# A Helical Minibinder on a Clostridium DUF3791 Domain

The target was a DUF3791 domain-containing protein from Clostridium, and the starting design was a 74-residue helical minibinder.

Target sequence: MCIEDNIIQLQVIMSSYLITRWRITPKTFIEKDEKYNILRYIRLCYEPFHLTGEEGIAEDIEEFIRERGGDI

Starting binder sequence: PLSPAQRRRIEERIEQMARRIVRQLRAAGFTDPEDLVRLLRVLVGQQLEHSPPEEQPAAAEAKRELAERIVRAA

This is the structural model for those sequences.
Amino acid sequence: MCIEDNIIQLQVIMSSYLITRWRITPKTFIEKDEKYNILRYIRLCYEPFHLTGEEGIAEDIEEFIRERGGDI
Amino acid sequence: PLSPAQRRRIEERIEQMARRIVRQLRAAGFTDPEDLVRLLRVLVGQQLEHSPPEEQPAAAEAKRELAERIVRAA
């Protein structure tokens, strides 16, 4: 329905997916997001990301974080 | 500055948005109230960046005031 609702849905889905993939807690994910702006990155990349599977999006996000000097 | 009625309408819109987001976060498995508040503020804040400039001060104030209330209620 609303594009904003779809963006939020992807941000939430990827939050849950990344917590599982990275074997971290929700609190740690929130800390990583505060540092690297992961949720904003997902929003900015919504157009290609919503056409991509969760695994591909996660790989992109991991590269984004590494480019900014971070690690998982 | 916005009238009281205009401010109330902005607050109601933000409240409805926040409730939808909290529902999605809980469905995805987020249960800790502190985590919910932190994520809610991030997500609502990003949506409010597209608000008309004249509404942004009231929107920022509403965001600060309601996140904990909405998490506690929802």
């Amino acid at each position: 329905m609303c594009i904003e609702d779809n963006i939020i849905q992807l941000q939430v889905i990827m939050s849950s997916y990344l917590i599982t993939r990275w074997r971290i807690t929700p609190k740690t994910f929130i800390e990583k997001d505060e540092k690297y702006n992961i949720l904003r990155y997902i929003r900015l990349c919504y157009e290609p990301f919503h056409l991509t599977g969760e695994e591909g999006i996660a790989e992109d996000i991991e590269e984004f974080i590494r480019e900014r000097g971070g690690d998982i | 500055p916005l009238s009281p009625a205009q401010r109330r309408r902005i607050e109601e819109r933000i409240e409805q948005m926040a409730r939808r987001i909290v529902r999605q976060l809980r469905a995805a498995g987020f249960t800790d109230p502190e985590d919910l508040v932190r994520l809610l503020r991030v997500l609502v804040g990003q949506q409010l960046e597209h608000s008309p400039p004249e509404e942004q001060p009231a929107a920022a104030e509403a965001k600060r005031e309601l996140a904990e209330r909405i998490v506690r209620a929802a």

The binder sat against helical segments of the target. From its first helix, Arg20 formed a salt bridge with target Asp5, Ile21 rested on target Ile8, and Leu25 on target Val12. The backbone of Ala28 hydrogen-bonded to target Ser16. In the following loop, Phe30 lay among target Ser15, Ile19 and Pro26. The second helix mixed charge with grease: Glu34 and Asp35 paired with target Lys27, Leu39 covered target Ile30, and Glu49 paired with target Arg40.

Each round below introduced substitutions into the best design so far, called the reference. Structures and outcomes alike were computed: every effect is a model's score for a predicted interface, and none has been tested by experiment.

## Round 1: Valine in Place of Leu43, Phenylalanine in Place of Glu49

Both residues belonged to the binder's second helix. Leu43 rested on target Ile8 and Gln11, while Glu49 held its salt bridge with target Arg40.

The pair was inferior by a large margin, and the reference stood. The model no longer placed either new side chain reliably against the target. Phenylalanine cannot replace a negative charge beside an arginine, which may explain part of the loss, but the round did not separate the two changes.

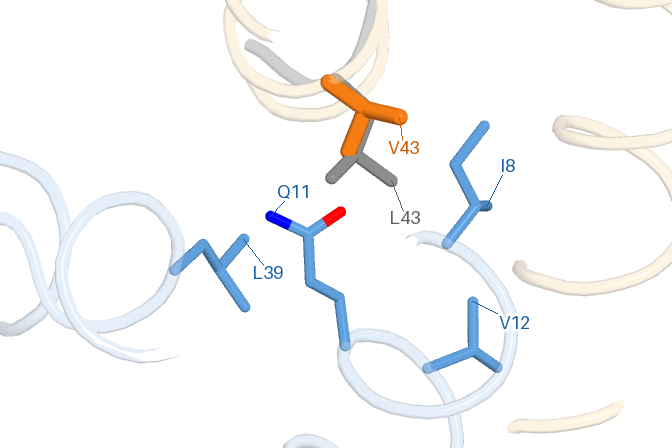
Valine in place of binder Leu43, near target Ile8, Gln11, Val12 and Leu39; the old side chain is gray, the new one orange and the target's residues blue. These views use one predicted model apiece and draw its polar contacts as dashes; the text counts only contacts that most of the models share.

## Round 2: Glutamate in Place of Arg20, Serine in Place of Asp35

Arg20, on the first helix, paired with target Asp5. Asp35, on the second, paired with target Lys27 and lay against target Ile30.

The modelled interface deteriorated, so the reference was kept. Glu20 made no lasting contact with the target, and Ser35 only grazed Pro26, Lys27 and Ile30. A likely reason is charge: one substitution put a negative group near an acidic residue, and the other removed the partner of a lysine. Their separate shares remained unknown.

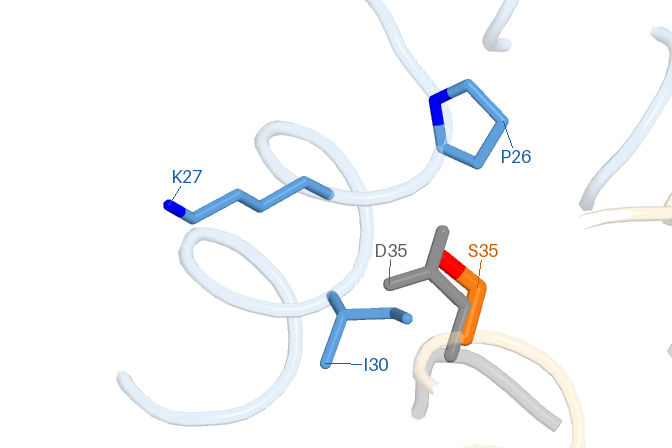
Serine in place of binder Asp35, near target Pro26, Lys27 and Ile30.

## Round 3: Isoleucine in Place of Leu25, Threonine in Place of Arg38

Leu25 covered target Val12 from the first helix. Arg38, on the second, lay along target Ile30 and paired with target Glu34, although target Lys27, of like charge, was close by.

Predicted affinity fell sharply, and the reference was unchanged. Ile25 kept only a marginal touch on Val12. Thr38 still covered Ile30 but had lost the pairing with Glu34. An uncharged side chain cannot form that salt bridge, a plausible contributor alongside the weakened contact at position 25.

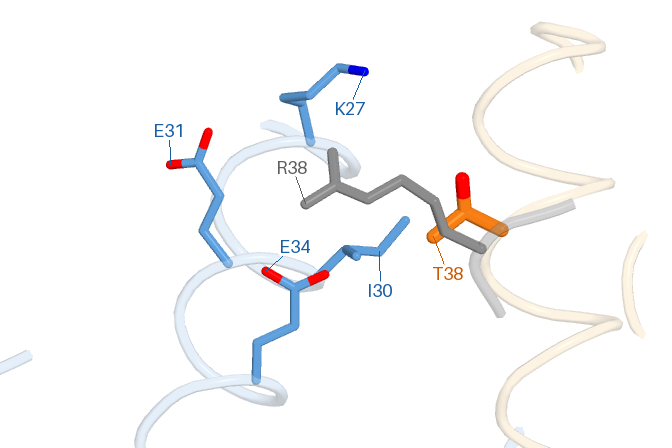
Threonine in place of binder Arg38, near target Lys27, Ile30, Glu31 and Glu34.

## Round 4: Isoleucine in Place of Leu43, Leucine in Place of Gln46, Arginine in Place of Gln47

All three positions lay on the second helix. Leu43 rested on target Ile8 and Gln11. Gln46 hydrogen-bonded to target Gln11 and Arg43 and also lay against target Arg40. Gln47 hydrogen-bonded to target Glu4 and touched target Ile8.

This combination was superior by the score and became the new reference. Ile43 contacted target Ile8 and Leu39, Leu46 covered target Leu39 and Arg40, and Arg47 formed a salt bridge with target Glu4. The gain plausibly came from added nonpolar contact together with a well-placed opposite charge, though no single substitution can be credited.

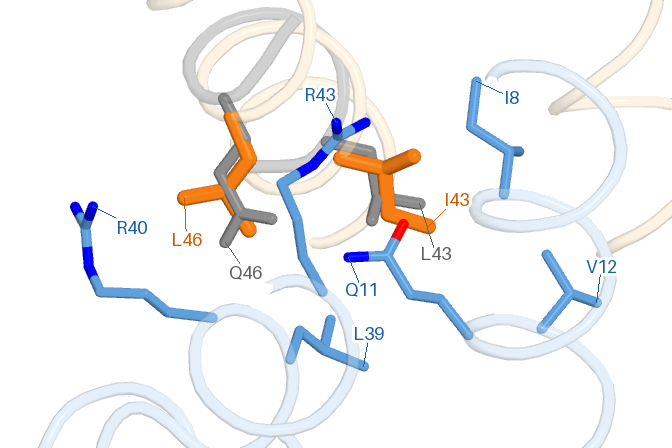
Leucine in place of binder Gln46 and isoleucine in place of Leu43, near target Ile8, Gln11, Val12, Leu39, Arg40 and Arg43.

## Round 5: Isoleucine in Place of Leu25, Histidine in Place of Asp35, Serine in Place of Arg38

Leu25 again covered target Val12. Asp35 paired with target Lys27 and touched target Ile30, and Arg38 joined target Ile30 and Glu34.

The trio was predicted to destabilize the complex strongly, and the reference from round 4 remained. Ile25 held its place on Val12 this time. His35 moved its contact to target Pro26, and Ser38 kept Ile30 but not Glu34. Losing two charge pairs at once is a reasonable explanation, although the changes were not tested apart.

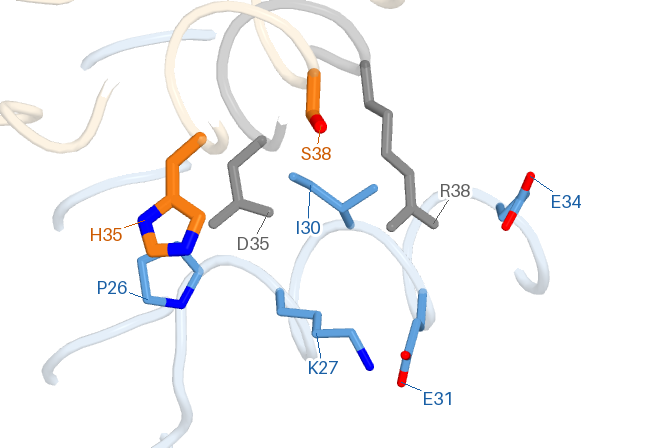
Histidine in place of binder Asp35 and serine in place of Arg38, near target Pro26, Lys27, Ile30, Glu31 and Glu34.

## Round 6: Histidine in Place of Arg20, Valine in Place of Ala28

Both positions were on the first helix. Arg20 paired with target Asp5, while Ala28 offered target Ser16 a hydrogen bond from its backbone.

Together the substitutions were predicted to be harmless, with no meaningful change, and the reference was not replaced. His20 had no lasting target contact. Val28 retained the backbone hydrogen bond and added contact with target Val12 and Ser16. That extra nonpolar surface may have offset the lost salt bridge, but the round could not show this.

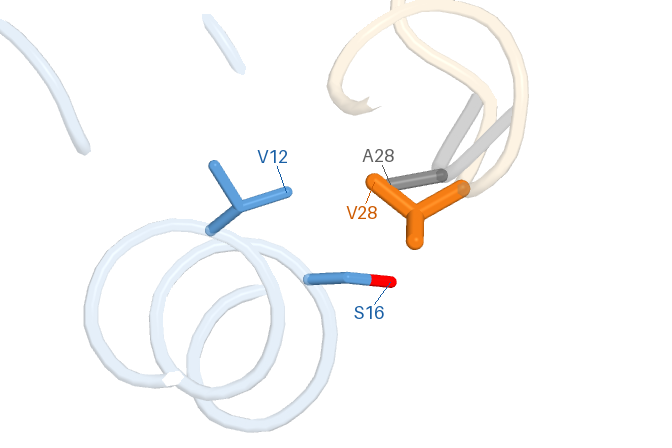
Valine in place of binder Ala28, near target Val12 and Ser16.

## Round 7: Arginine in Place of Ala28, Glutamine in Place of His50

In the reference, Ala28 met target Ser16 through its backbone, and His50, on the second helix, lay against target Arg43.

The modelled interface improved, and this design became the new reference. Arg28 spread over target Val12, Ile13 and Ser16, whereas Gln50 kept only faint contact with target Glu4 and Arg43. The longer side chain at position 28 offered more surface than alanine, a likely source of the gain, though the change at position 50 came with it.

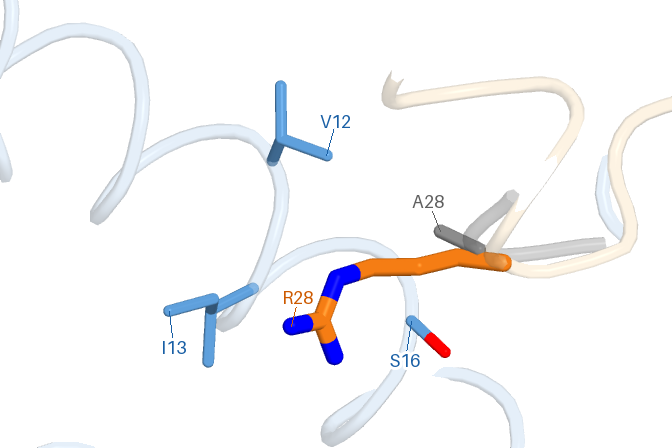
Arginine in place of binder Ala28, near target Val12, Ile13 and Ser16.

## Round 8: Histidine in Place of Asp35, Threonine in Place of Val42

Asp35 paired with target Lys27 and touched target Ile30. Val42, also on the second helix, lay against target Leu39.

The score barely moved, and the reference was retained. His35 now touched target Pro26, Lys27 and Ile30, and Thr42 still covered Leu39. The surviving contacts may have compensated for the lost charge pairing.

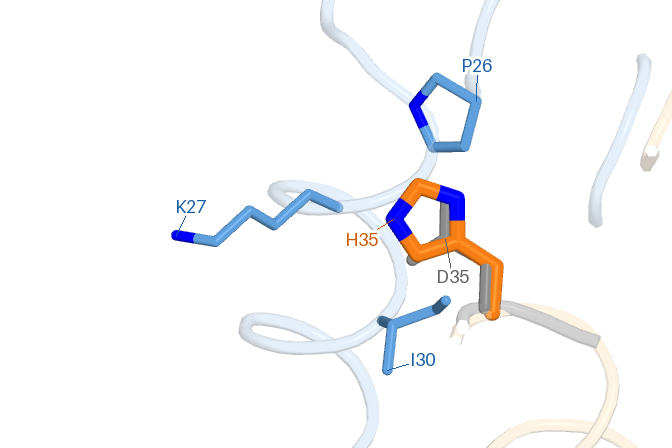
Histidine in place of binder Asp35, near target Pro26, Lys27 and Ile30.

## Round 9: Phenylalanine in Place of Glu49, Serine in Place of Gln50

Glu49 paired with target Arg40, and its neighbor Gln50 made only slight contact with target Glu4 and Arg43.

The result was far inferior by the score, leaving the reference in place. Phe49 found no lasting partner on the target, and Ser50 merely brushed Arg40. As in round 1, phenylalanine at position 49 accompanied a large loss. The missing negative charge opposite Arg40 is the simplest inference, though position 50 changed too.

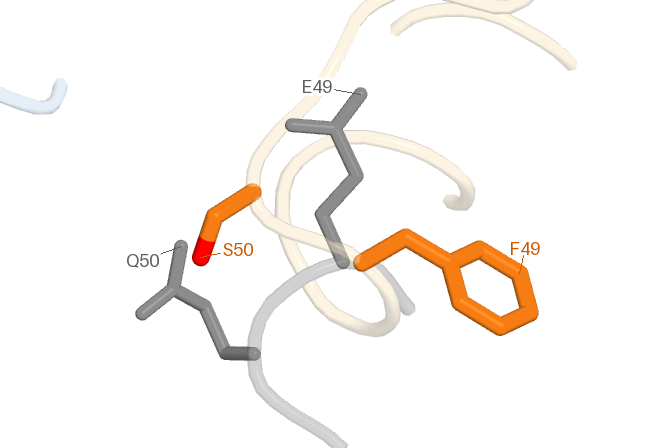
Serine in place of binder Gln50 and phenylalanine in place of Glu49, with no target residue close enough to be drawn.

## Round 10: Tyrosine in Place of Phe30, Glutamine in Place of Leu46

Phe30, in the loop, sat among target Ser15, Ser16, Ile19 and Pro26. Leu46 covered target Leu39 and Arg40.

Predicted affinity fell, and the reference held. Tyr30 hydrogen-bonded to Ser15 and stayed on Ile19 and Pro26, but lost Ser16. Gln46 hydrogen-bonded to target Gln11 and touched Arg40 and Arg43, leaving Leu39 uncovered. More polar side chains probably suited these partly nonpolar surroundings less well, despite the new hydrogen bonds.

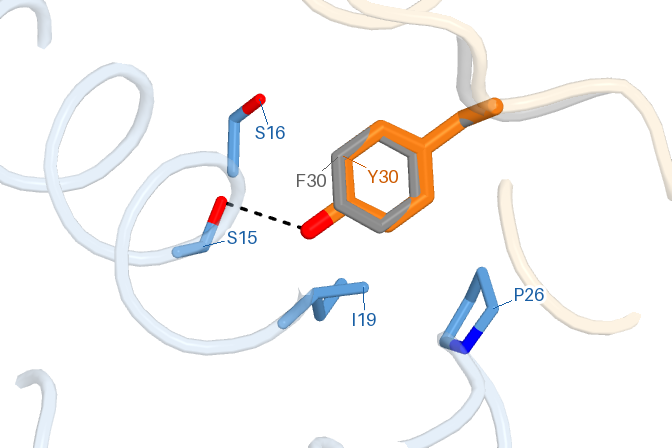
Tyrosine in place of binder Phe30, near target Ser15, Ser16, Ile19 and Pro26.

## Round 11: Valine in Place of Arg38, Glutamine in Place of Leu46, Glycine in Place of Arg47

Arg38 linked target Ile30 and Glu34, Leu46 covered target Leu39 and Arg40, and Arg47 paired with target Glu4.

The trio was predicted to be harmful, and the reference stayed. Val38 kept only Ile30. Gln46 gained hydrogen bonds to target Gln11 and Arg43 while still touching Leu39, and Gly47 had little contact left. The loss of two positive charges facing glutamates is a likely cause, but the shares cannot be divided.

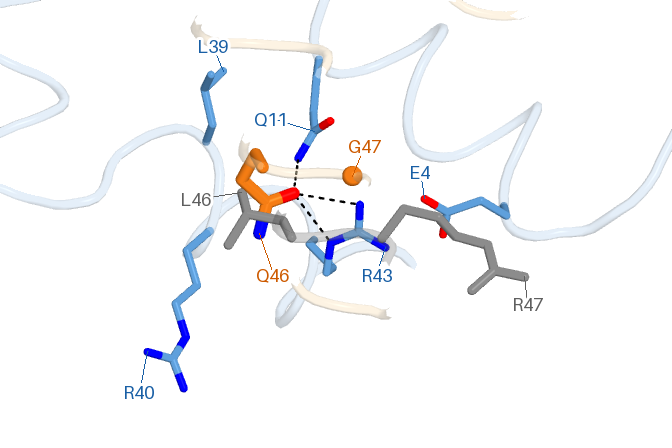
Glutamine in place of binder Leu46 and glycine in place of Arg47, near target Glu4, Gln11, Leu39, Arg40 and Arg43.

## Round 12: Phenylalanine in Place of Leu46, Glutamine in Place of Arg47, Asparagine in Place of Gln50

Leu46 rested on target Leu39 and Arg40, Arg47 paired with target Glu4, and Gln50 lightly touched target Glu4 and Arg43.

The modelled interface deteriorated greatly, and the reference was untouched. Phe46 actually reached more of the target, adding Gln11 and Arg43. Gln47 exchanged its salt bridge for a hydrogen bond to Glu4, and Asn50 remained marginal. The lost charge at position 47 may have mattered, but these contacts do not explain so large a drop.

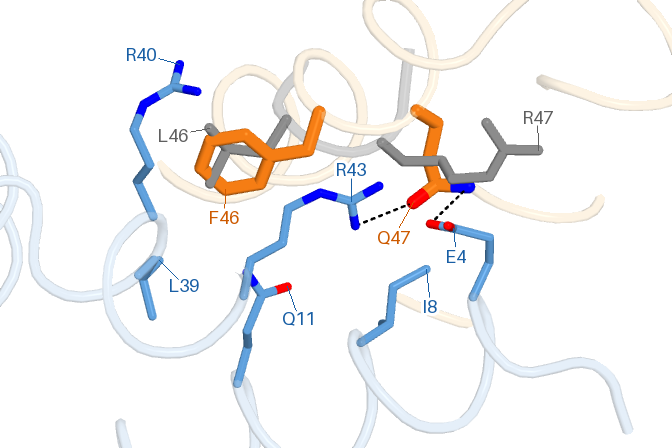
Phenylalanine in place of binder Leu46 and glutamine in place of Arg47, near target Glu4, Ile8, Gln11, Leu39, Arg40 and Arg43.

## Round 13: Valine in Place of Ile21, Threonine in Place of Val42

Ile21 covered target Ile8 from the first helix, and Val42 covered target Leu39 from the second.

The two substitutions were predicted to be harmless, leaving the score about level and the reference as it was. Val21 still met Ile8, and Thr42 still met Leu39. Both replacements were modest in size, which probably let the main contacts persist.

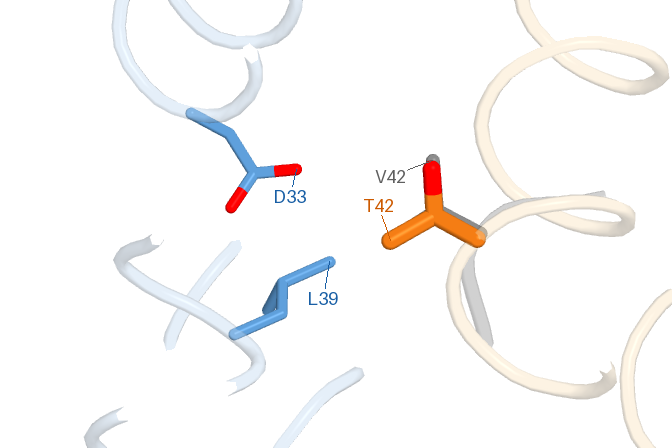
Threonine in place of binder Val42, near target Asp33 and Leu39.

## Round 14: Methionine in Place of Leu46, Tyrosine in Place of Arg47, Tyrosine in Place of Gln50

Leu46 lay on target Leu39 and Arg40, Arg47 formed its salt bridge with target Glu4, and Gln50 had only weak contact with the target.

By the score, the combination was inferior, and the reference survived. Met46 kept its neighbors and added target Arg43. Tyr47 still touched Glu4, but without a charge to pair with it. Tyr50 hydrogen-bonded to target Arg40 and reached Arg43 and Leu44. The missing positive charge at position 47 is a plausible cost that the new contacts did not repay.

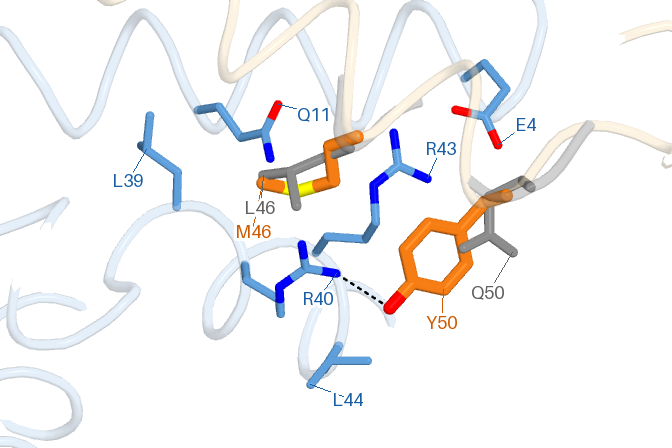
Methionine in place of binder Leu46 and tyrosine in place of Gln50, near target Glu4, Gln11, Leu39, Arg40, Arg43 and Leu44.

## Round 15: Tyrosine in Place of Asp32, Tryptophan in Place of Arg38, Tyrosine in Place of Leu46

Asp32, in the loop, paired with target Lys27. Arg38 bridged to target Glu34 and covered Ile30, while Leu46 covered target Leu39 and Arg40.

The complex was predicted to be destabilized, and the reference was kept. Tyr32 made no lasting target contact, and Trp38 retained only Ile30. Tyr46 gained hydrogen bonds to target Asp33 and Asn37. Even so, charge pairs at positions 32 and 38 were gone, a likely part of the decline.

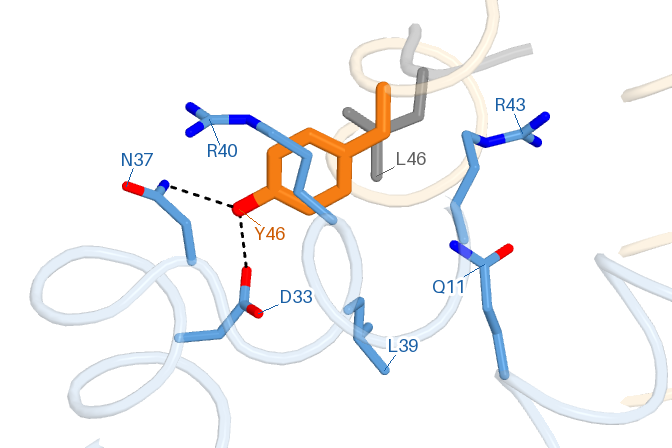
Tyrosine in place of binder Leu46, near target Gln11, Asp33, Asn37, Leu39, Arg40 and Arg43.

## Round 16: Histidine in Place of Asp35, Lysine in Place of Leu66

Asp35 paired with target Lys27 and touched Ile30. Leu66, on the third helix, had no lasting contact with the target.

Predicted affinity fell, and the reference did not change. His35 touched target Pro26, Lys27 and Ile30, just as in round 8, where the score had held level. Lys66 remained away from the target, so direct contacts do not explain the drop. Perhaps a charge in place of a nonpolar residue disturbed the binder itself.

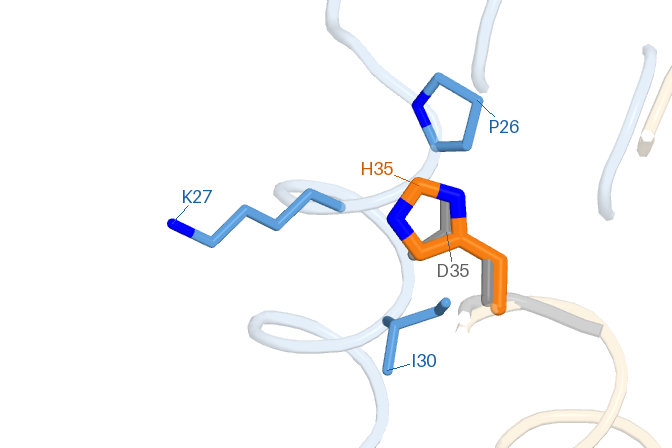
Histidine in place of binder Asp35, near target Pro26, Lys27 and Ile30.

## Round 17: Histidine in Place of Asp35, Glutamate in Place of Arg64

Asp35 had the same partners, target Lys27 and Ile30. Arg64, on the third helix, made no lasting contact with the target.

The outcome was about even, and the reference remained. His35 again lay against target Pro26, Lys27 and Ile30, while Glu64 stayed clear of the target. Distance from the interface probably made the charge reversal at position 64 tolerable.

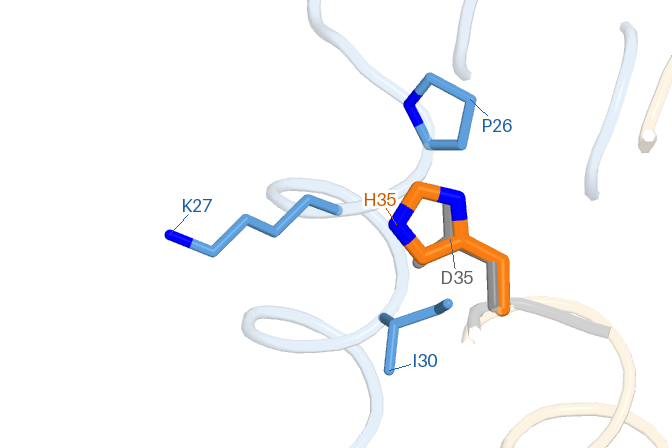
Histidine in place of binder Asp35, near target Pro26, Lys27 and Ile30.

## Round 18: Tyrosine in Place of Arg28, Tyrosine in Place of Phe30

Arg28 spread over target Val12, Ile13 and Ser16. Phe30 filled the area around target Ser15, Ser16, Ile19 and Pro26.

The paired change was inferior by the score, and the reference stood. Tyr28 kept all three neighbors and added a backbone hydrogen bond to Ser16. Tyr30 hydrogen-bonded to Ser15 but gave up Ser16, as in round 10. The added polarity at position 30 may again have been unfavorable, though position 28 had changed as well.

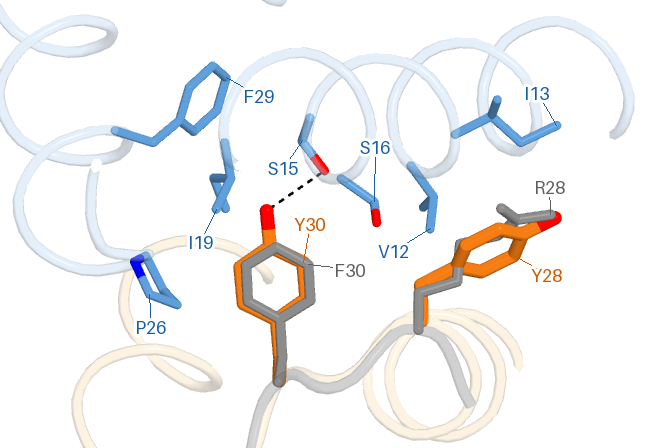
Tyrosine in place of binder Phe30 and of Arg28, near target Val12, Ile13, Ser15, Ser16, Ile19, Pro26 and Phe29.

## The Final Design

The best design overall was the one from round 7, predicted to be superior to the start. It carried Arg28, Ile43, Leu46, Arg47 and Gln50.

Final binder sequence: PLSPAQRRRIEERIEQMARRIVRQLRARGFTDPEDLVRLLRVIVGLRLEQSPPEEQPAAAEAKRELAERIVRAA

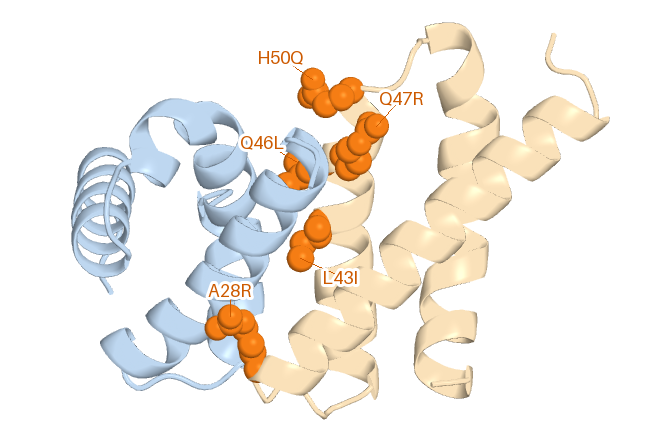
The whole final complex, with the target pale blue, the binder pale orange and the side chains that differ from the start shown as orange spheres.

## What This Target Wants from a Binder

The predictions favor a nonpolar core edged with matched charges. On the first helix, binder positions 21 and 25 should carry nonpolar side chains for target Ile8 and Val12. Valine was tolerated at 21; isoleucine at 25 appeared only in strongly losing combinations, so leucine is the safer choice. Position 28 favors a side chain with reach, and arginine was part of a gain.

In the loop, phenylalanine at position 30 is preferred for target Ile19 and Pro26, since tyrosine accompanied a decline both times. On the second helix, isoleucine at 43 and leucine at 46 belonged to the winning combination, and every later replacement of Leu46 came with a loss. Larger or more polar side chains there are therefore doubtful, although other positions always changed too.

Charge should match its surroundings. Arginine at 47 suits target Glu4, arginine at 38 suits target Glu34, and glutamate at 49 suits target Arg40. Uncharged replacements at these places always appeared in losing combinations, most severely phenylalanine at 49. Not every charge pair looked essential: histidine at 35 was twice level with the reference, and histidine at 20 was level alongside valine at 28. Glutamate at 20, facing target Asp5, is best avoided.

Away from the interface, the predictions advise caution with lysine at 66, whereas glutamate at 64 appeared harmless. Extra contacts or hydrogen bonds alone did not ensure a better score.